# Designing a minibinder against a Paraburkholderia STY0301 family protein

The target is a STY0301 family protein from Paraburkholderia.

Target sequence: MVKSNLFAVAVIASLGAALTNQACATELTCLPSISVNESLSQPISQEWTPQVDTSPRFLQGITFFDDDPKKNASIVPTSDTALTGHDRIARWRFRSSGIPVWLGCRYEGTGIVLTRQLPASYKECQLVYGPDGVVKKISCD

Starting minibinder sequence: MSLRDPANRPLPSLDDAIDYLARLAEVEGERDGDRFSGYAVLNGRTYYVEISKDGDQIRFVVRER

The two are predicted to dock like this:
Amino acid sequence: MVKSNLFAVAVIASLGAALTNQACATELTCLPSISVNESLSQPISQEWTPQVDTSPRFLQGITFFDDDPKKNASIVPTSDTALTGHDRIARWRFRSSGIPVWLGCRYEGTGIVLTRQLPASYKECQLVYGPDGVVKKISCD
Amino acid sequence: MSLRDPANRPLPSLDDAIDYLARLAEVEGERDGDRFSGYAVLNGRTYYVEISKDGDQIRFVVRER
């Protein structure tokens, strides 16, 4: 017997440990729809009767705001590229300014935007979206 | 496409962003370095607009008058 071969048993165990610590982007979720009550802010002549559509308003898209959404300052994607199939991915790389970024969820048929402030630790976000702008996945890291 | 959500695509320069806005609306304004400010008219409504570039970030401000 010229040599004894070590079994690779110890090598397999070390590979398993390497899979446990990947940092992941945080997935964000917009509500898929909202319910809205609409009313006139001012009286109108009694000859008119308002008819209000109560159908749910479905998620139409997203916006990232630079600072408070009341300033209405939106951020343009840094890139937008095709994925396999019909999907696309848009990416936003945020500047290091100390100014907070806000996510805005937009809904069809209403001016309501649901907004939330993002953690300052987020340096970029991405959106996977389908045909007609259908929101599929939002993630940030 | 609404002026309140002016761009869903990358615009690599301030000139590209101004051109994008000018394809959507009648635009008048002034450029000073990496900042453009002015007014846009779309469907009879007048908006204040500002476009700025800071590093890789293009930023739109759109406010109806």
């Amino acid at each position: 017997m010229v040599k004894s071969n070590l079994f690779a048993v110890a090598v397999i165990a070390s590979l398993g440990a390497a899979l446990t610590n990947q940092a992941c982007a945080t997935e964000l979720t917009c509500l898929p729809s909202i319910s809205v009550n609409e009313s006139l802010s001012q009286p109108i002549s009694q000859e008119w009767t308002p008819q209000v559509d109560t159908s749910p308003r479905f998620l139409q898209g997203i916006t990232f705001f630079d600072d408070d959404p009341k300033k209405n300052a939106s951020i343009v994607p840094t890139s937008d590229t095709a994925l396999t199939g019909h999907d696309r991915i848009a990416r936003w790389r945020f500047r290091s300014s100390g100014i907070p970024v806000w996510l805005g969820c937009r809904y069809e048929g209403t001016g309501i935007v649901l907004t939330r402030q993002l953690p300052a630790s987020y340096k970029e976000c991405q959106l996977v979206y389908g045909p007609d702008g259908v929101v599929k996945k939002i993630s940030c890291d | 496409m609404s002026l309140r959500d002016p761009a869903n695509r990358p615009l690599p320069s301030l000139d590209d962003a101004i051109d994008y806005l000018a394809r959507l609306a009648e635009v008048e304004g002034e450029r000073d370095g990496d900042r453009f400010s002015g007014y846009a008219v779309l469907n009879g409504r007048t908006y204040y607009v500002e476009i700025s570039k800071d590093g890789d970030q293009i930023r739109f401000v759109v406010r109806e008058r």

All structures and binding outcomes here are computer predictions, not measurements.

## Variant 1

What happens when Ala7Ser and Pro10Ala are made in a loop near the binder's N-terminus?

Result: Predicted affinity increases greatly. Ala7 rested on the target's Val76, whereas Ser7 only grazes Pro77. Pro10 lay against the target's Ser79 and Asp80; Ala10 lies against Pro77 and Ser79 and makes a backbone hydrogen bond to Asp80. The binder's Asn8 also gains contact with the target's Tyr129.

Replacing proline frees a backbone NH and loosens the chain, which may help the loop settle, though neither substitution is tested alone. Both carry forward, making this variant the current lead.

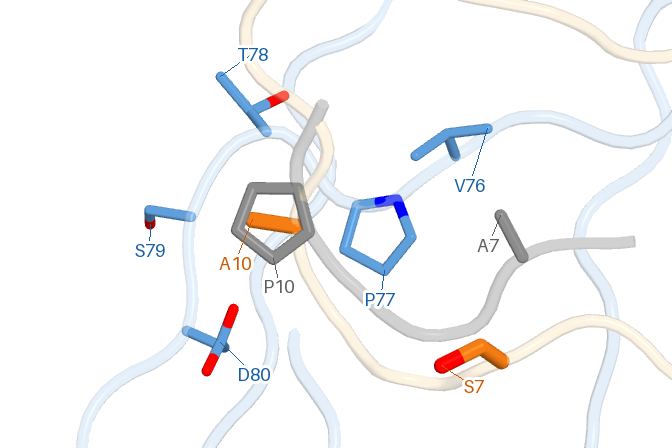
Ala7Ser and Pro10Ala beside target residues Val76 to Asp80, with old side chains in gray, new ones in orange and the target's residues in blue. Here and below, any dashes link polar atoms that lie close in one sampled model; the text goes by what most predictions agree on, which may be fewer bonds.

## Variant 2

How does the design respond to Gln57Glu and Ile58Glu, in the binder's fourth strand?

Result: Predicted affinity decreases sharply, and the binder adopts a different pose. Gln57 lay against the target's Ile75 and Arg95 and hydrogen-bonded to the Arg95 backbone. Ile58 paired backbone to backbone with the target's Val76 and packed against it. Neither glutamate keeps a stable contact, probably because charged groups are costly to bury against isoleucine and valine. The current lead stands.

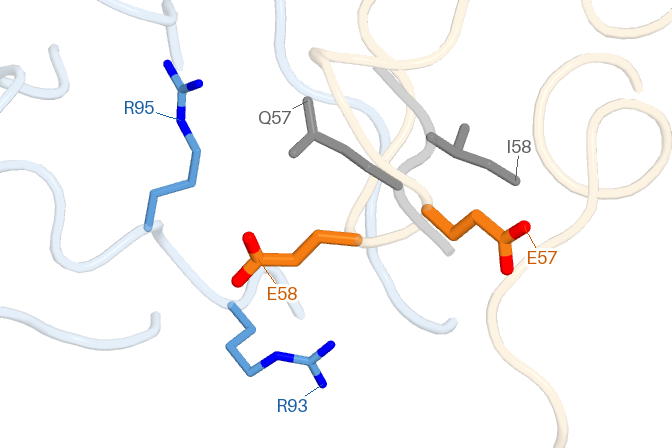
Gln57Glu and Ile58Glu with the target's Arg93 and Arg95, the two binders overlaid.

## Variant 3

What follows from Leu11Val in the binder's N-terminal loop and Phe60Ser in its fourth strand?

Result: There is a large decrease in predicted affinity, and no binding position can be modelled reliably. Leu11 and Phe60 both pressed on the target's Val76, and Phe60 also paired its backbone with Ser74. Both replacements are smaller, so the pair plausibly strips away hydrophobic cover around that valine. Neither is kept.

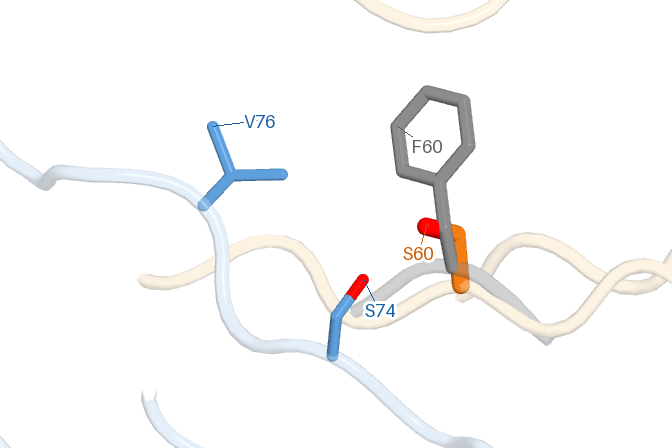
Phe60Ser with the target's Ser74 and Val76, the two binders overlaid.

## Variant 4

What does Asp54Thr do in the binder's third strand?

Result: Predicted affinity is essentially unchanged. Asp54 formed a salt bridge with the target's Arg95, and Thr54 still rests against that arginine without the charge pairing. The binder's Gln57 shifts its hydrogen bond from the Arg95 backbone to the side chain. The salt bridge seems dispensable here, perhaps because this shift compensates. The current lead retains Asp54.

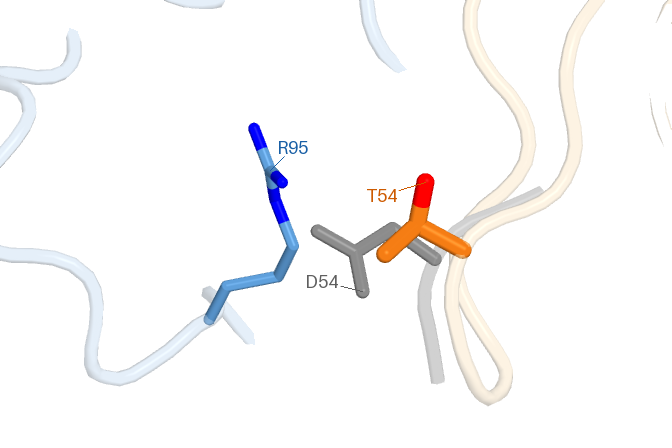
Asp54Thr beside the target's Arg95.

## Variant 5

How does Asn8Ser, in the binder's N-terminal loop, affect the design?

Result: Predicted affinity decreases. Both asparagine and serine sit against the target's Tyr129, so the contacts do not explain the difference. The shorter serine may simply fill the space less well. Asn8 stays.

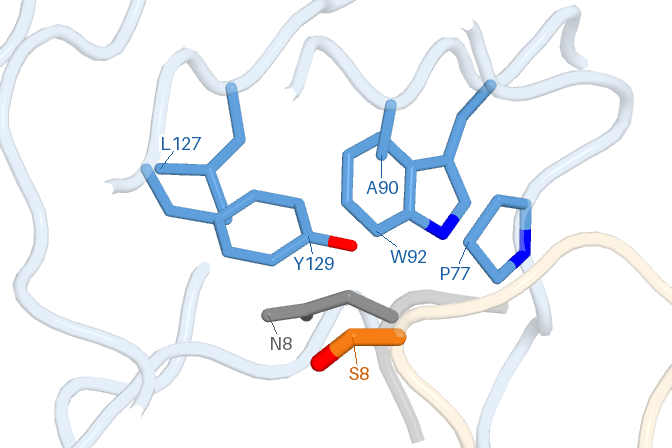
Asn8Ser among the target's Pro77, Ala90, Trp92, Leu127 and Tyr129.

## Variant 6

What comes of combining Gln57Leu and Phe60Glu in the binder's fourth strand?

Result: Predicted affinity decreases steeply, leaving no dependable model of the complex. Leucine cannot make the side-chain hydrogen bonds available to Gln57, which sat by the target's Ile75 and Arg95. Glutamate puts a charge where the Phe60 ring met the target's Val76. Losing that ring is a plausible cause, as in variant 3, but both variants carry a second substitution. The current lead is unchanged.

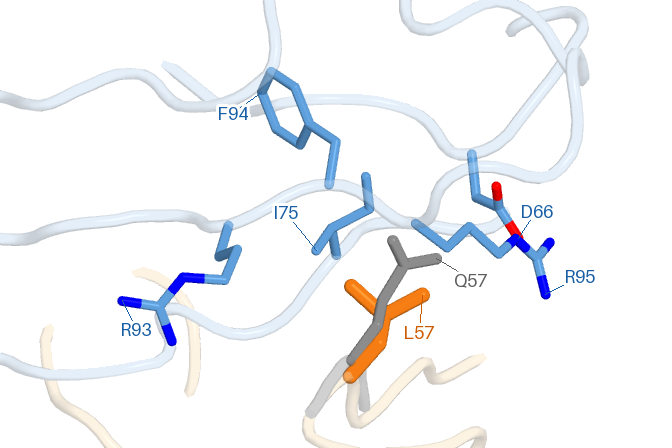
Gln57Leu near the target's Asp66, Ile75, Arg93, Phe94 and Arg95.

## Variant 7

How do Arg9Asn and Leu11Phe fare in the binder's N-terminal loop?

Result: The pair brings a large decrease in predicted affinity, with no trustworthy pose. Arg9 only brushed the target's Val76, Pro77 and Asp80, while Leu11 packed against Val76. A rigid aromatic ring may fit poorly where leucine sat, though the loss of arginine could also matter. Both substitutions are dropped.

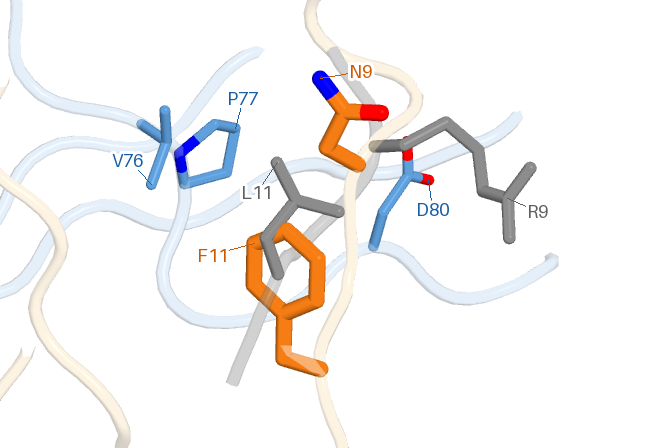
Arg9Asn and Leu11Phe near the target's Val76, Pro77 and Asp80.

## Variant 8

What is the effect of Pro6Glu, earlier in the same binder loop?

Result: Predicted affinity decreases markedly, and the binder can no longer be placed with confidence. Pro6 nestled against the target's Thr63 and Arg106. Although glutamate could in principle pair with that arginine, the outcome suggests that proline's compact ring, or the restraint it puts on the loop, matters more. Pro6 remains.

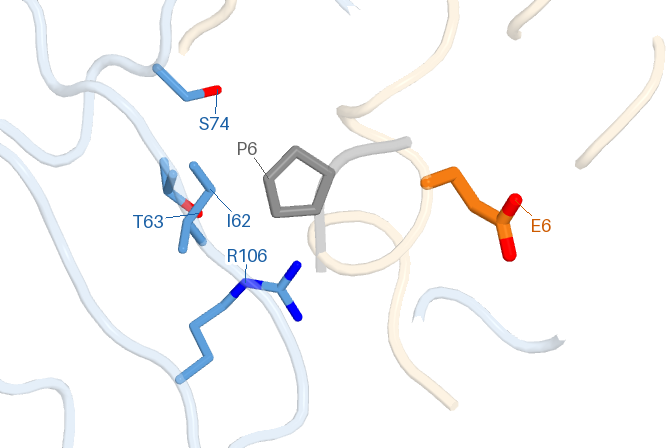
Pro6Glu near the target's Ile62, Thr63, Ser74 and Arg106.

## Variant 9

What happens with Gln57Met and Val62Ile in the binder's fourth strand?

Result: Predicted affinity increases. Met57 gives up glutamine's hydrogen bond to the target's Arg95 backbone, but keeps the packing on Ile75 and Arg95 and extends it to Asp66. Position 62 only skims the target's Asn72, as either valine or isoleucine.

A flexible, nonpolar methionine may suit the surface formed by Ile75 and the carbon stem of Arg95. The contacts point to position 57, but a contribution from Ile62 cannot be excluded. Both substitutions enter the current lead.

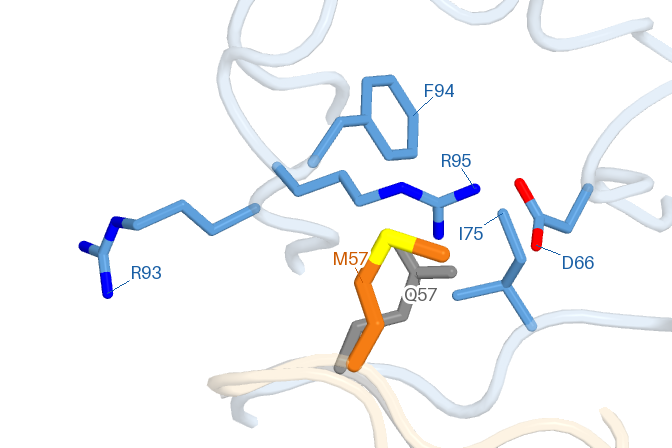
Gln57Met near the target's Asp66, Ile75, Arg93, Phe94 and Arg95.

## Variant 10

How does the binder respond to Arg9Leu in its N-terminal loop and Ile58Phe in its fourth strand?

Result: Predicted affinity decreases greatly, and no convincing pose emerges. Arg9 lightly touched the target's Val76, Pro77 and Asp80, while Ile58 met Val76 through both backbone pairing and packing. Isoleucine's branched shape favors strands, and a bulkier ring could crowd this junction. The arginine is removed too, so the cause is uncertain. The current lead stands.

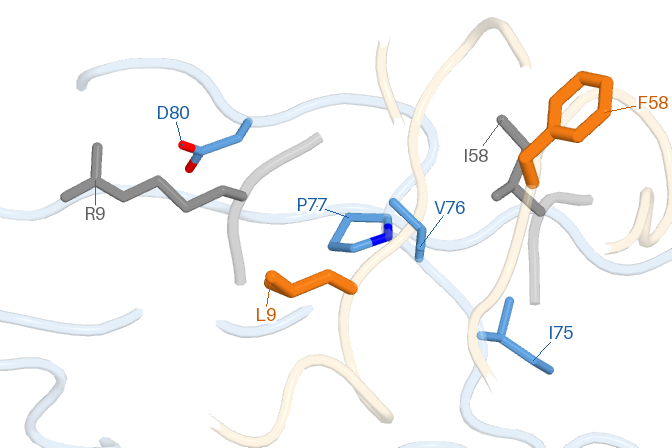
Arg9Leu and Ile58Phe with the target's Ile75, Val76, Pro77 and Asp80, the two binders overlaid.

## Variant 11

What does Asp56Glu do in the loop before the binder's fourth strand?

Result: Predicted affinity increases. Asp56 paired with the target's Arg93 in the starting design, but has no lasting target contact in the current lead. Glu56 restores the salt bridge, probably because its extra methylene brings the same charge within easier reach. This variant becomes the current lead.

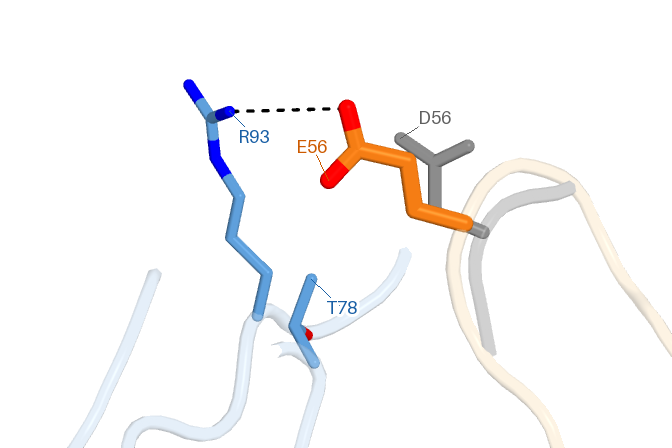
Asp56Glu near the target's Thr78 and Arg93.

## Variant 12

What follows from Arg9Lys in the binder's N-terminal loop and Arg63Gln in its fourth strand?

Result: A large decrease in predicted affinity follows. In the current lead, Arg9 sits near the target's like-charged Arg88; Lys9 instead grazes Val76 and Pro77. Gln63 preserves the hydrogen bond that Arg63 made to the target's Lys71 backbone.

The binder also loses Pro6's packing on the target's Val76 and Ala10's backbone hydrogen bond to Asp80. A shifted loop may outweigh any relief from charge repulsion. Neither substitution is kept.

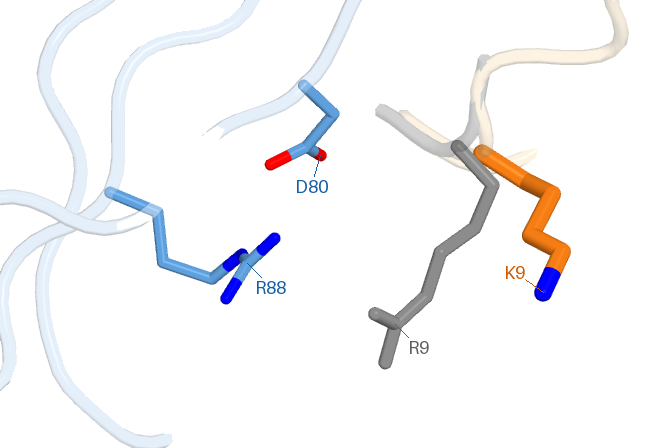
Arg9Lys near the target's Asp80 and Arg88.

## Variant 13

How do Asn8Asp in the binder's N-terminal loop and Gly29Ala in its first strand fare together?

Result: Predicted affinity decreases substantially. Asp8 leaves the target's Tyr129, where Asn8 sat, and makes only glancing contact with Arg106. Position 29 has no stable target contact in either form.

The loop rearranges: the binder's Ser7 meets the target's Thr63 and its Leu11 pairs backbones with Pro77, but Ala10 loses its bond to Asp80. A charge may be unwelcome on the largely nonpolar patch around Tyr129, although Ala29 could also affect the fold. The current lead is retained.

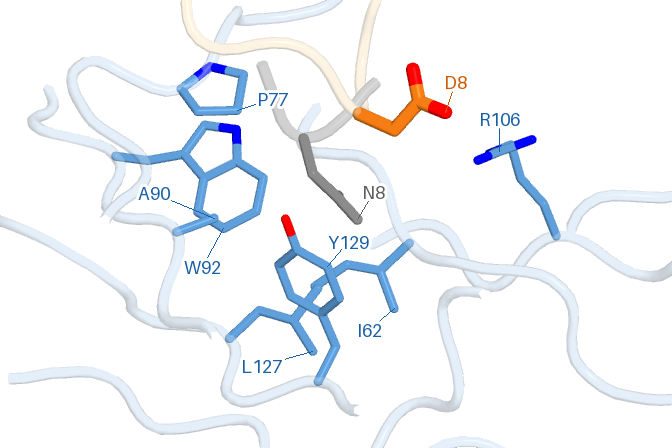
Asn8Asp among the target's Ile62, Pro77, Ala90, Trp92, Arg106, Leu127 and Tyr129.

## Variant 14

What happens when the binder's loop carries both Asn8Asp and Arg9Lys?

Result: Predicted affinity decreases by a wide margin. Asp8 trades the target's Tyr129 for a light touch on Pro77, and Lys9 moves from near Arg88 to brush Val76 and Pro77. The binder's Ser7 and Leu11 gain the same contacts as in variant 13, and its Asp54 packs against the target's Arg95. These gains apparently cannot offset losing the Tyr129 contact and Ala10's bond to the target's Asp80. Both substitutions are set aside.

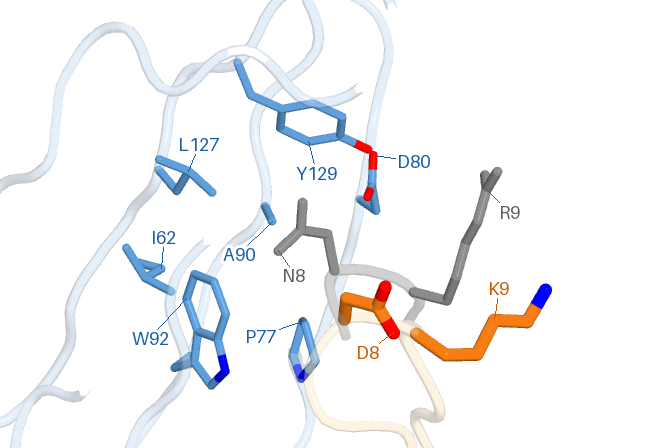
Asn8Asp and Arg9Lys near the target's Pro77, Asp80, Trp92 and Tyr129.

## Variant 15

What comes of pairing Asn8Asp with Arg63Gln in the binder?

Result: Again, predicted affinity decreases sharply. Asp8 leaves the target's Tyr129 and forms a salt bridge with Arg106, while Gln63 merely brushes Lys71 where Arg63 hydrogen-bonded to its backbone. The binder's Leu11 gains backbone pairing with the target's Pro77, but Pro6 loses Val76 and Ala10 loses its bond to Asp80. A new salt bridge seems a poor trade when the surrounding loop slips. The current lead stays.

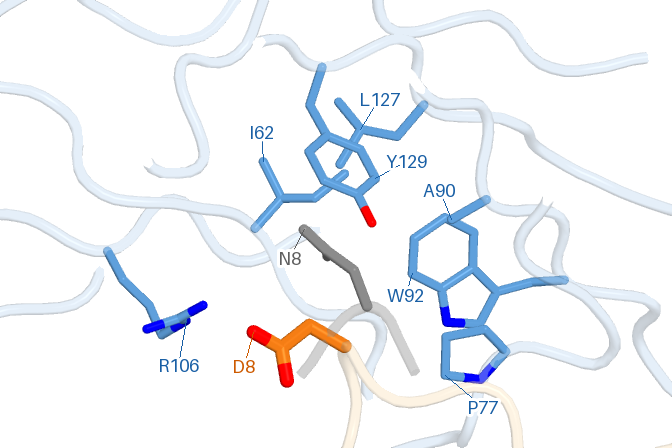
Asn8Asp near the target's Pro77, Trp92, Arg106 and Tyr129.

## Variant 16

What is the effect of Arg9Lys together with Asp16Glu, in the binder's first helix?

Result: Predicted affinity decreases greatly. Lys9 again grazes the target's Val76 and Pro77 instead of sitting near Arg88, and the binder's Ala10 loses its hydrogen bond to the target's Asp80. Neither residue at position 16 holds a target contact.

Lys9 accompanies the loss of that bond with three different partner substitutions. This suggests that arginine supports the loop in a way positive charge alone cannot, though Arg9Lys is never tested by itself. Neither substitution carries forward.

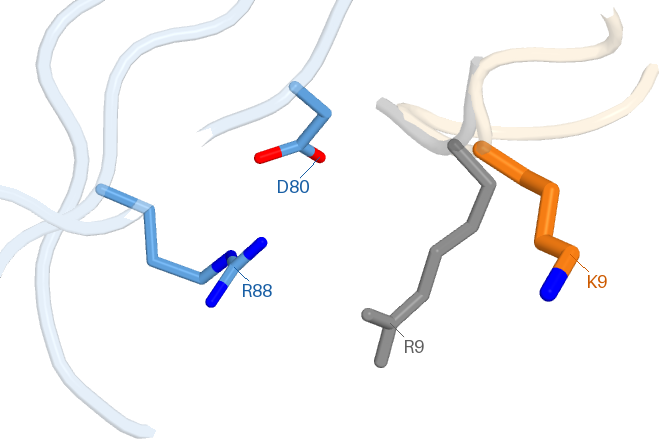
Arg9Lys beside the target's Asp80 and Arg88.

## The final design

Variant 11 is the best overall, carrying Ala7Ser, Pro10Ala, Asp56Glu, Gln57Met and Val62Ile. Its interface is modelled with confidence, and its predicted affinity is far above that of the start.

Final sequence: MSLRDPSNRALPSLDDAIDYLARLAEVEGERDGDRFSGYAVLNGRTYYVEISKDGEMIRFVIRER

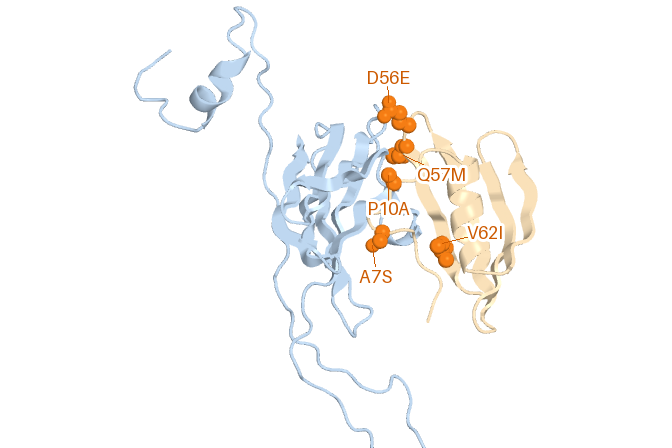
The final complex, with the target in pale blue, the binder in pale orange and side chains that differ from the start as orange spheres.

## What this target wants from a binder

The predictions favor a binder strand that pairs with the target's backbone at Ser74 and Val76, with Ile58, Phe60 and the loop's Leu11 supplying hydrophobic cover for Val76. Beside these, they favor flexible, nonpolar Met57 against the target's Ile75 and Arg95, and a glutamate at 56 to reach Arg93. The binder's Arg59 pairs with the target's Asp66 but is never varied, while the charge at 54 appears optional.

In the binder's N-terminal loop, the favored arrangement has rigid Pro6, Ser7, neutral Asn8 against the target's Tyr129, Arg9, and small Ala10 with its backbone bonded to the target's Asp80.

The predictions argue against replacing Pro6 with glutamate or shortening Asn8 to serine. On evidence from paired substitutions, they also disfavor acidic residues at 8, 57, 58 or 60, resizing the hydrophobic side chains around the target's Val76, and replacing Arg9, even with lysine.